The binder covered a patch of the DUF4143 domain-containing protein from Mycoplasmatota where a helix, several largely hydrophobic strands and their neighbouring loops come together. Charged and polar side chains were scattered among the nonpolar ones. Every structure described here, and every effect of a change on binding, was computed rather than measured.

Target sequence: MSDLNLYGLLFEGLVIRDLKVYAQANEAKVYHYQDYLDNELDAVIEFKNGEWCAIEIKLGLNQVEQAAKQLNKAIDAITRSKNKPPINKCIIVGFGNLVYKRKEDGIIVIPINALKD

Starting minibinder, 93 residues: SMPTNEEIAAALIGLIGSIIASPDPDDDQLALMTLLVQALAAVASGSEKAITKAFGKFSIDDLREFIKKYPKEKKNFEIVIQVAKEAKRILGL

In silico complex, binder last:
Amino acid sequence: MSDLNLYGLLFEGLVIRDLKVYAQANEAKVYHYQDYLDNELDAVIEFKNGEWCAIEIKLGLNQVEQAAKQLNKAIDAITRSKNKPPINKCIIVGFGNLVYKRKEDGIIVIPINALKD
Amino acid sequence: SMPTNEEIAAALIGLIGSIIASPDPDDDQLALMTLLVQALAAVASGSEKAITKAFGKFSIDDLREFIKKYPKEKKNFEIVIQVAKEAKRILGL
Repeated sequence: MSDLNLYGLLFEGLVIRDLKVYAQANEAKVYHYQDYLDNELDAVIEFKNGEWCAIEIKLGLNQVEQAAKQLNKAIDAITRSKNKPPINKCIIVGFGNLVYKRKEDGIIVIPINALKD
Repeated sequence: SMPTNEEIAAALIGLIGSIIASPDPDDDQLALMTLLVQALAAVASGSEKAITKAFGKFSIDDLREFIKKYPKEKKNFEIVIQVAKEAKRILGL
């Protein structure tokens, strides 16, 4: 495993830990989603009432366009199988200074600088 | 009675998560989340100067308005307000 792959896995683990802290306080669940059609979400936050948020986790801002394509494709497939759409779609990145909403698809990009210098 | 860095980080994580859980967040919620993620990075750094700078950017009035919209998050907002007030005092704001 390369050092970049390990670093990305460590970042993802830190993000998942923080999401689980939030979820525990709010009677929600955090899990990785994968189905038999190979649709995959890095994280799902699912609330007691059945509402849910779809989350992709990437290390850098240069991966946002690819992550958005993956996220939208997975959500479209999941929604077509009689599931309600997520209440929010998020890409969490390891670098950046601003939270913003993408005009083209409404995805919220959230920088969490867990290893900031 | 100042909160610990661990209590501050937990409050910030709680508020960030609540905005993620809010349908179609508006520009004010996104601007708040920007300040929250910057503050979380400062707390994680352990630098008192970075923490003071980050928390000095919060508007106390805006935080109080968000309590009215999110009453379940009152405790977390009050922690942020307490630290922001101290940061502003240090910075002369």

In the starting design, I13 on the binder's first helix rested against target D18 and Y22, while binder I20 and A21 reached the strands. The binder loop that followed met target N88, K101 and I108, and the second helix ran along target N97, L98, V99, I110 and N113.

## Variant 1: S22T

Introducing S22T was predicted to raise binding to the target. Serine and threonine at this binder loop position both hydrogen-bonded to target N88 through the backbone. The only new contact lay elsewhere, between binder V37 and target P111. The branched threonine may have steadied the loop, but its own contacts did not explain the gain. S22T was carried forward.

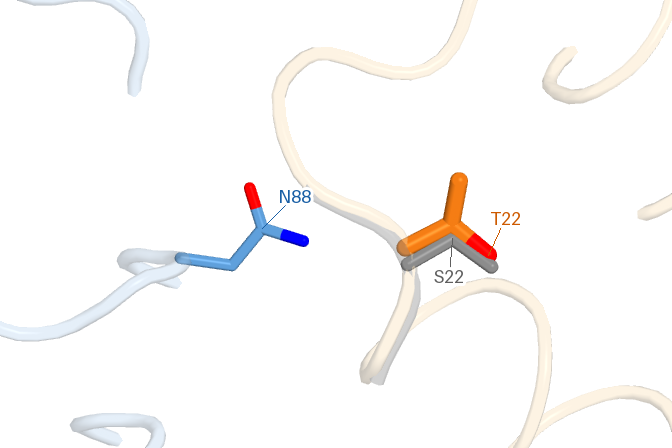
S22T beside target N88, with the old side chain in gray, the new one in orange and the target in blue. The close-ups each come from a single predicted structure, whose polar contacts are dashed; only those that persist from model to model count as bonds in the text.

## Variant 2: R89K

R89K made predicted binding no different from that of the best design so far. Neither arginine nor lysine at this site on the binder's fifth helix kept a lasting contact with the target, and the swap preserved the positive charge. R89 stayed.

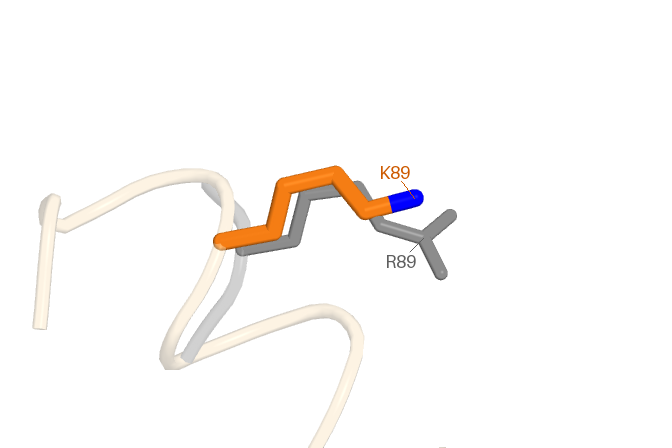
R89K, with no target residue near enough to be drawn.

## Variant 3: V37S

The binder bearing V37S was expected to stick to the target about as well as the best design so far. Valine on the second helix had leaned against target V99 and P111, whereas serine hydrogen-bonded to the backbone of P111. The polar bond may have made up for the lost packing. Valine was retained.

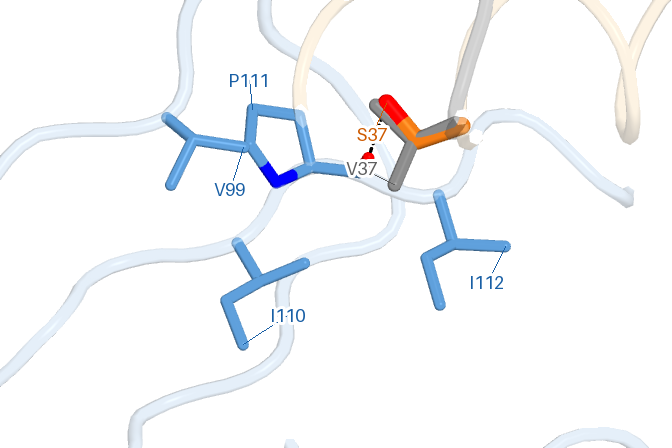
V37S with target V99, I110, P111 and I112.

## Variant 4: P25T

Introducing P25T left computed binding essentially intact. The loop proline had touched target I108 and made a backbone hydrogen bond to target K101. Threonine kept that bond and exchanged the packing for a hydrogen bond to target N88. K101 also lost its salt bridge with binder D24 and its contact with binder L30, suggesting that these were dispensable or compensated. The change was not kept.

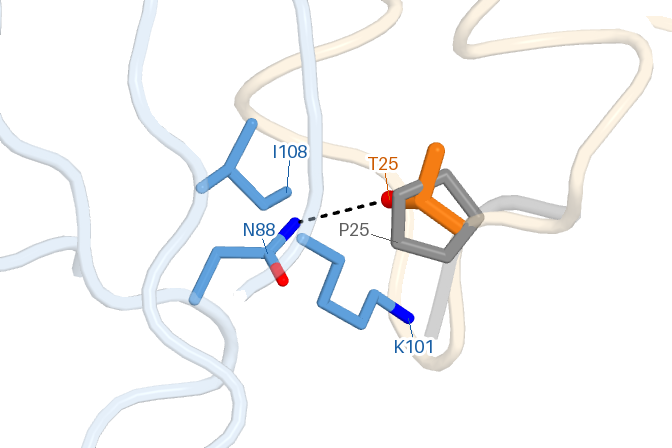
P25T with target N88, K101 and I108.

## Variant 5: P25F

P25F made predicted binding far weaker. Phenylalanine still lay against target I108, but the backbone hydrogen bond to target K101 disappeared, along with the contacts of binder D24 and L30 with that lysine. Threonine had shed those same D24 and L30 contacts without penalty, so a plausible inference is that the bulky ring pulled the loop backbone away from its partner. Proline stayed.

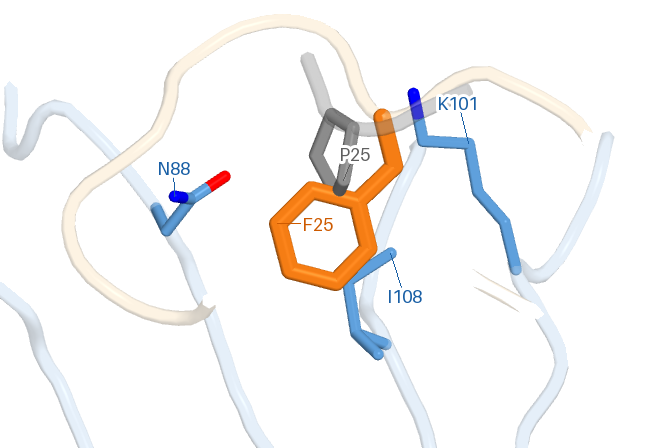
P25F with target N88, K101 and I108.

## Variant 6: G14L

The binder bearing G14L was predicted to stick better than the best design so far. Glycine on the first helix had only grazed target Y22, while leucine settled against V21, Y22 and A25 on the target helix. Covering this nonpolar surface probably outweighed the loss of contact between binder V37 and target P111. Leucine also favors a helical backbone more than glycine does. G14L joined S22T.

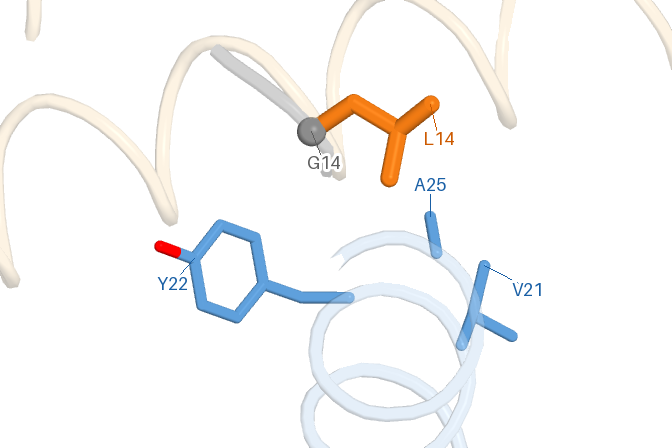
G14L with target V21, Y22 and A25.

## Variant 7: I13F

Introducing I13F left modelled binding about where it was. Isoleucine on the first helix had contacted target D18 and V21, whereas phenylalanine met D18 and L19. Its binder neighbour L14 lost target V21 and A25, but new contacts appeared, including binder I16 with target I112 and binder P23 with target I87. The ring seemed to redistribute packing without a net benefit, and I13 remained.

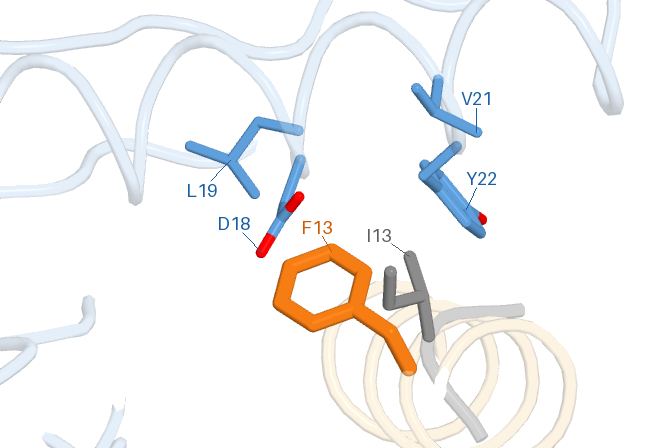
I13F with target D18, L19, V21 and Y22.

## Variant 8: S18A

S18A made no appreciable difference to predicted binding. Serine and alanine on the first helix each only brushed target Y22, so the hydroxyl apparently contributed little to the interface. The design kept S18.

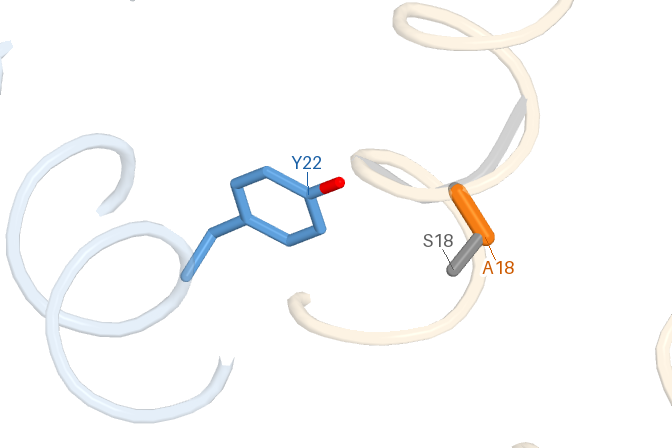
S18A beside target Y22.

## Variant 9: L14Y+D24Y

The binder bearing L14Y+D24Y was expected to stick far worse than the best design so far. On the first helix, Y14 covered target V21, Y22 and A25, as leucine had. In the loop, Y24 gave up the salt bridge to target K101 and only skimmed target I87 and N88. Packing shifted elsewhere too, with binder I13 losing target V21 and binder L30 losing target V99.

Since P25T had tolerated the loss of the same salt bridge, that loss alone seemed an insufficient explanation. Either tyrosine may have been hard to accommodate, but their effects could not be separated. Both were discarded.

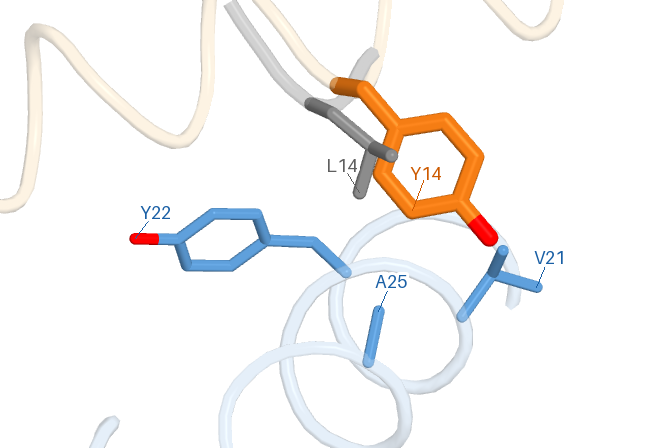
L14Y with target V21, Y22 and A25.

## Variant 10: R89K

Introducing R89K, this time alongside both S22T and G14L, again left predicted binding intact. The fifth-helix position still had no persistent target partner with either side chain, and arginine was retained.

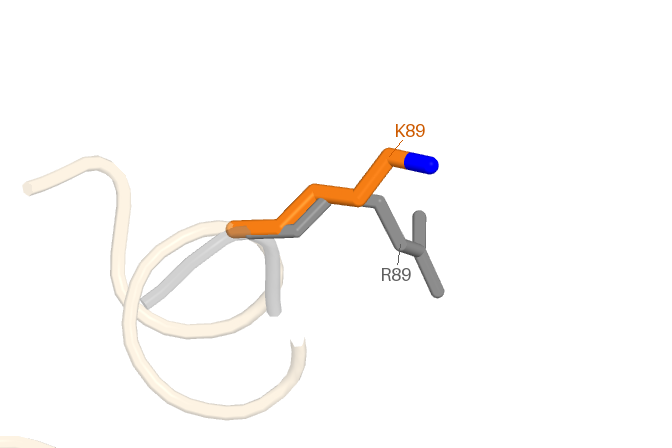
R89K, with no target residue within drawing range.

## Variant 11: M33Y+A41H

M33Y+A41H made computed binding weaker. Both changes lay on the second helix. Methionine had spanned target V99 and I110, but tyrosine reached only V99. Histidine kept alanine's contact with target N113 and added hydrogen bonds to the backbone of target P111 and N113. Among other rearrangements, binder I19 replaced I20 against target I110, and binder P25 lost its backbone bond to target K101.

The new hydrogen bonds apparently did not offset the disturbance, though neither change could be blamed individually. The pair was dropped.

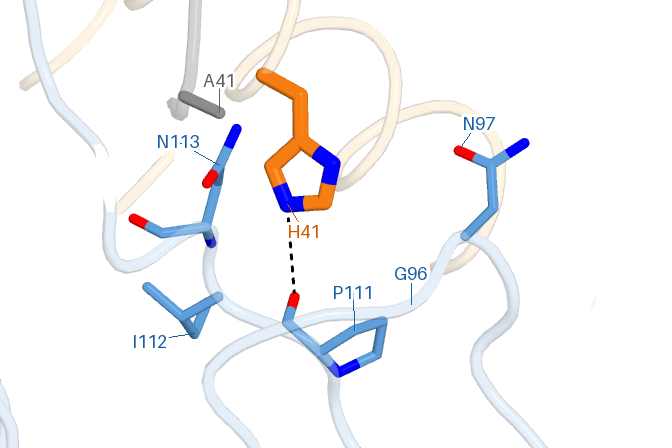
A41H with target G96, N97, P111, I112 and N113.

## Variant 12: M33S

The binder bearing M33S was predicted to stick worse than the best design so far. Serine still touched target V99 but fell short of I110. Binder I20 lost target C53 and binder L30 lost target V99, although binder V37 gained packing. Both replacements for M33 had now lost I110, suggesting that methionine's long, flexible, nonpolar chain suited the space between V99 and I110. M33 stayed.

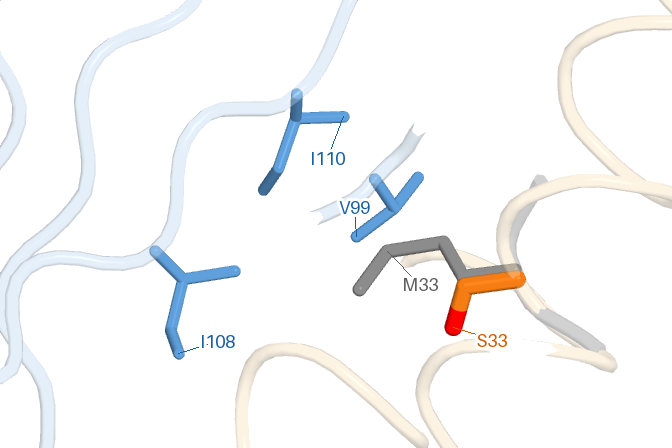
M33S with target V99, I108 and I110.

## Variant 13: P25I

Introducing P25I left predicted binding about the same. Isoleucine preserved proline's contact with target I108 and its backbone bond to target K101, and also touched target N88. The salt bridge from binder D24 was lost again, amid some shifts in packing. Of the replacements at this loop position, the tolerated ones both kept the backbone bond, which strengthened the inference that it mattered. P25I was not adopted.

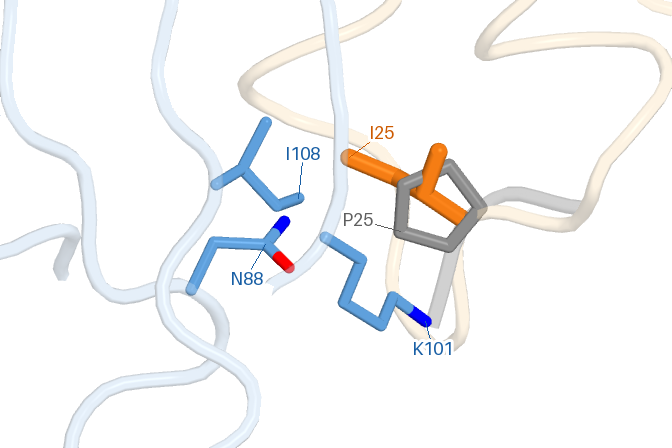
P25I with target N88, K101 and I108.

## Variant 14: I13K+A21Y

I13K+A21Y made modelled binding weaker. On the first helix, lysine gave up isoleucine's contact with target V21 but formed a salt bridge with D18 and engaged Y22. Where alanine had touched only target F47, tyrosine also met Y22, A23, N26 and I45 and hydrogen-bonded to the backbone of L19 and A23.

Meanwhile, binder L14 lost target V21 and A25, and binder I20 lost target C53. The new interactions may have displaced more useful hydrophobic packing, but which change was responsible remained unknown. Neither was kept.

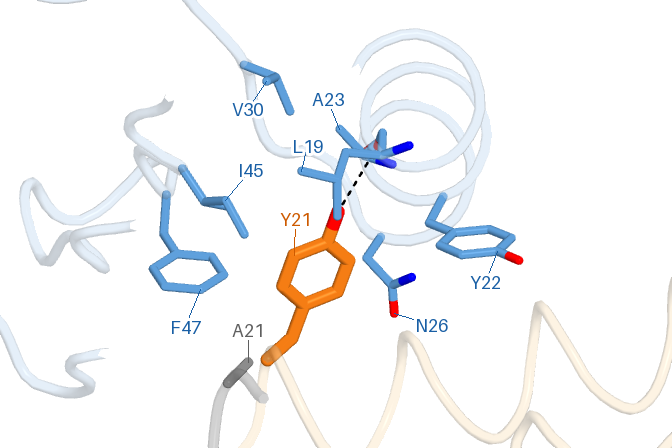
A21Y with target L19, Y22, A23, N26, V30, I45 and F47.

## Variant 15: A10E+L40K

The binder bearing A10E+L40K was expected to stick better than the best design so far. On the second helix, leucine had hardly reached target D18, whereas lysine formed a salt bridge with it. On the first helix, alanine had no stable target contact, and glutamate only grazed target V21. Binder V37 also regained target V99. Pairing a positive charge with D18 was the most evident explanation, although neither change was tested alone. Both were carried forward.

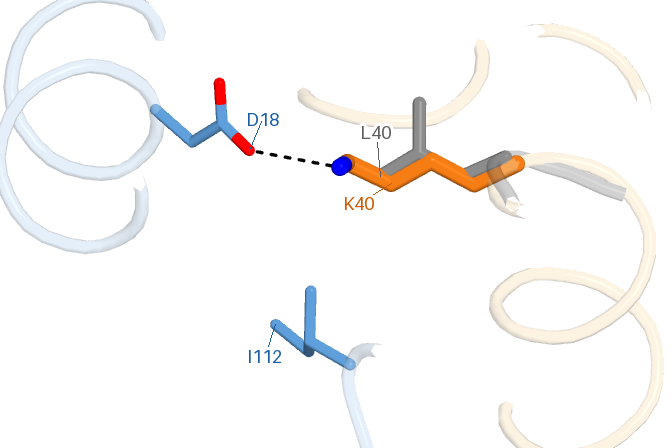
L40K with target D18 and I112.

## Variant 16: Q38R

Introducing Q38R left computed binding intact. Glutamine and arginine on the second helix each hydrogen-bonded to the backbone of target N97. Both side chains can donate such a bond, and the added charge seemed to bring no advantage. Q38 remained.

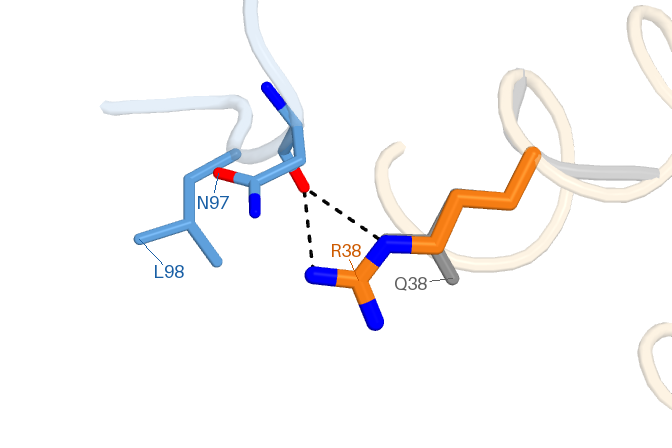
Q38R with target N97 and L98.

## The resulting design

The best design overall carried A10E+G14L+S22T+L40K and was predicted to bind far better than the start. Its interface was modelled with confidence, and it also included binder P23 against target I87 and a hydrogen bond between binder K72 and target N26.

Final sequence: SMPTNEEIAEALILLIGSIIATPDPDDDQLALMTLLVQAKAAVASGSEKAITKAFGKFSIDDLREFIKKYPKEKKNFEIVIQVAKEAKRILGL

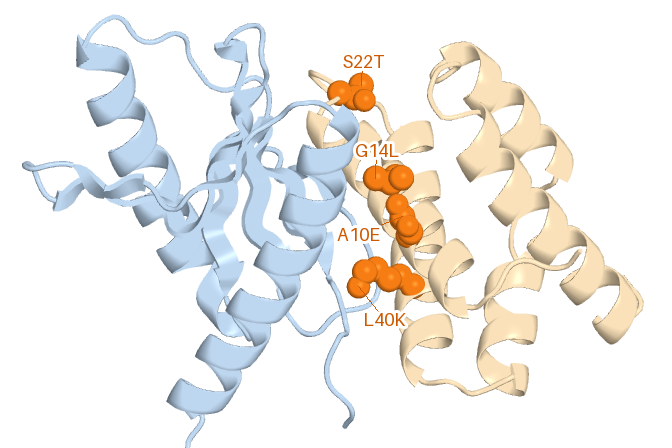
The whole final complex, with the target in pale blue, the binder in pale orange and the side chains that differ from the start as orange spheres.

## What this target wants from a binder

The predictions favored well-fitted nonpolar side chains on the first and second helices. The clearest cases were leucine at binder position 14, covering target V21, Y22 and A25, and methionine at 33, spanning target V99 and I110. Binder I13, I20, A21, L30 and T34 supplied the surrounding packing. Lysine at 40, facing target D18, was favored in combination with glutamate at 10.

In the binder loop, the predictions favored threonine at 22 and a residue at 25 that preserved the backbone bond to target K101, as proline, threonine and isoleucine did. Binder positions 18, 37, 38 and 89 tolerated the changes tried, and 13 accepted phenylalanine.

The predictions argued against phenylalanine at 25, serine at 33, and the pairs L14Y+D24Y, M33Y+A41H and I13K+A21Y. Each pair put tyrosine into the interface and disturbed existing packing, which suggests avoiding added bulk where it displaces neighbouring contacts, even if it brings new hydrogen bonds.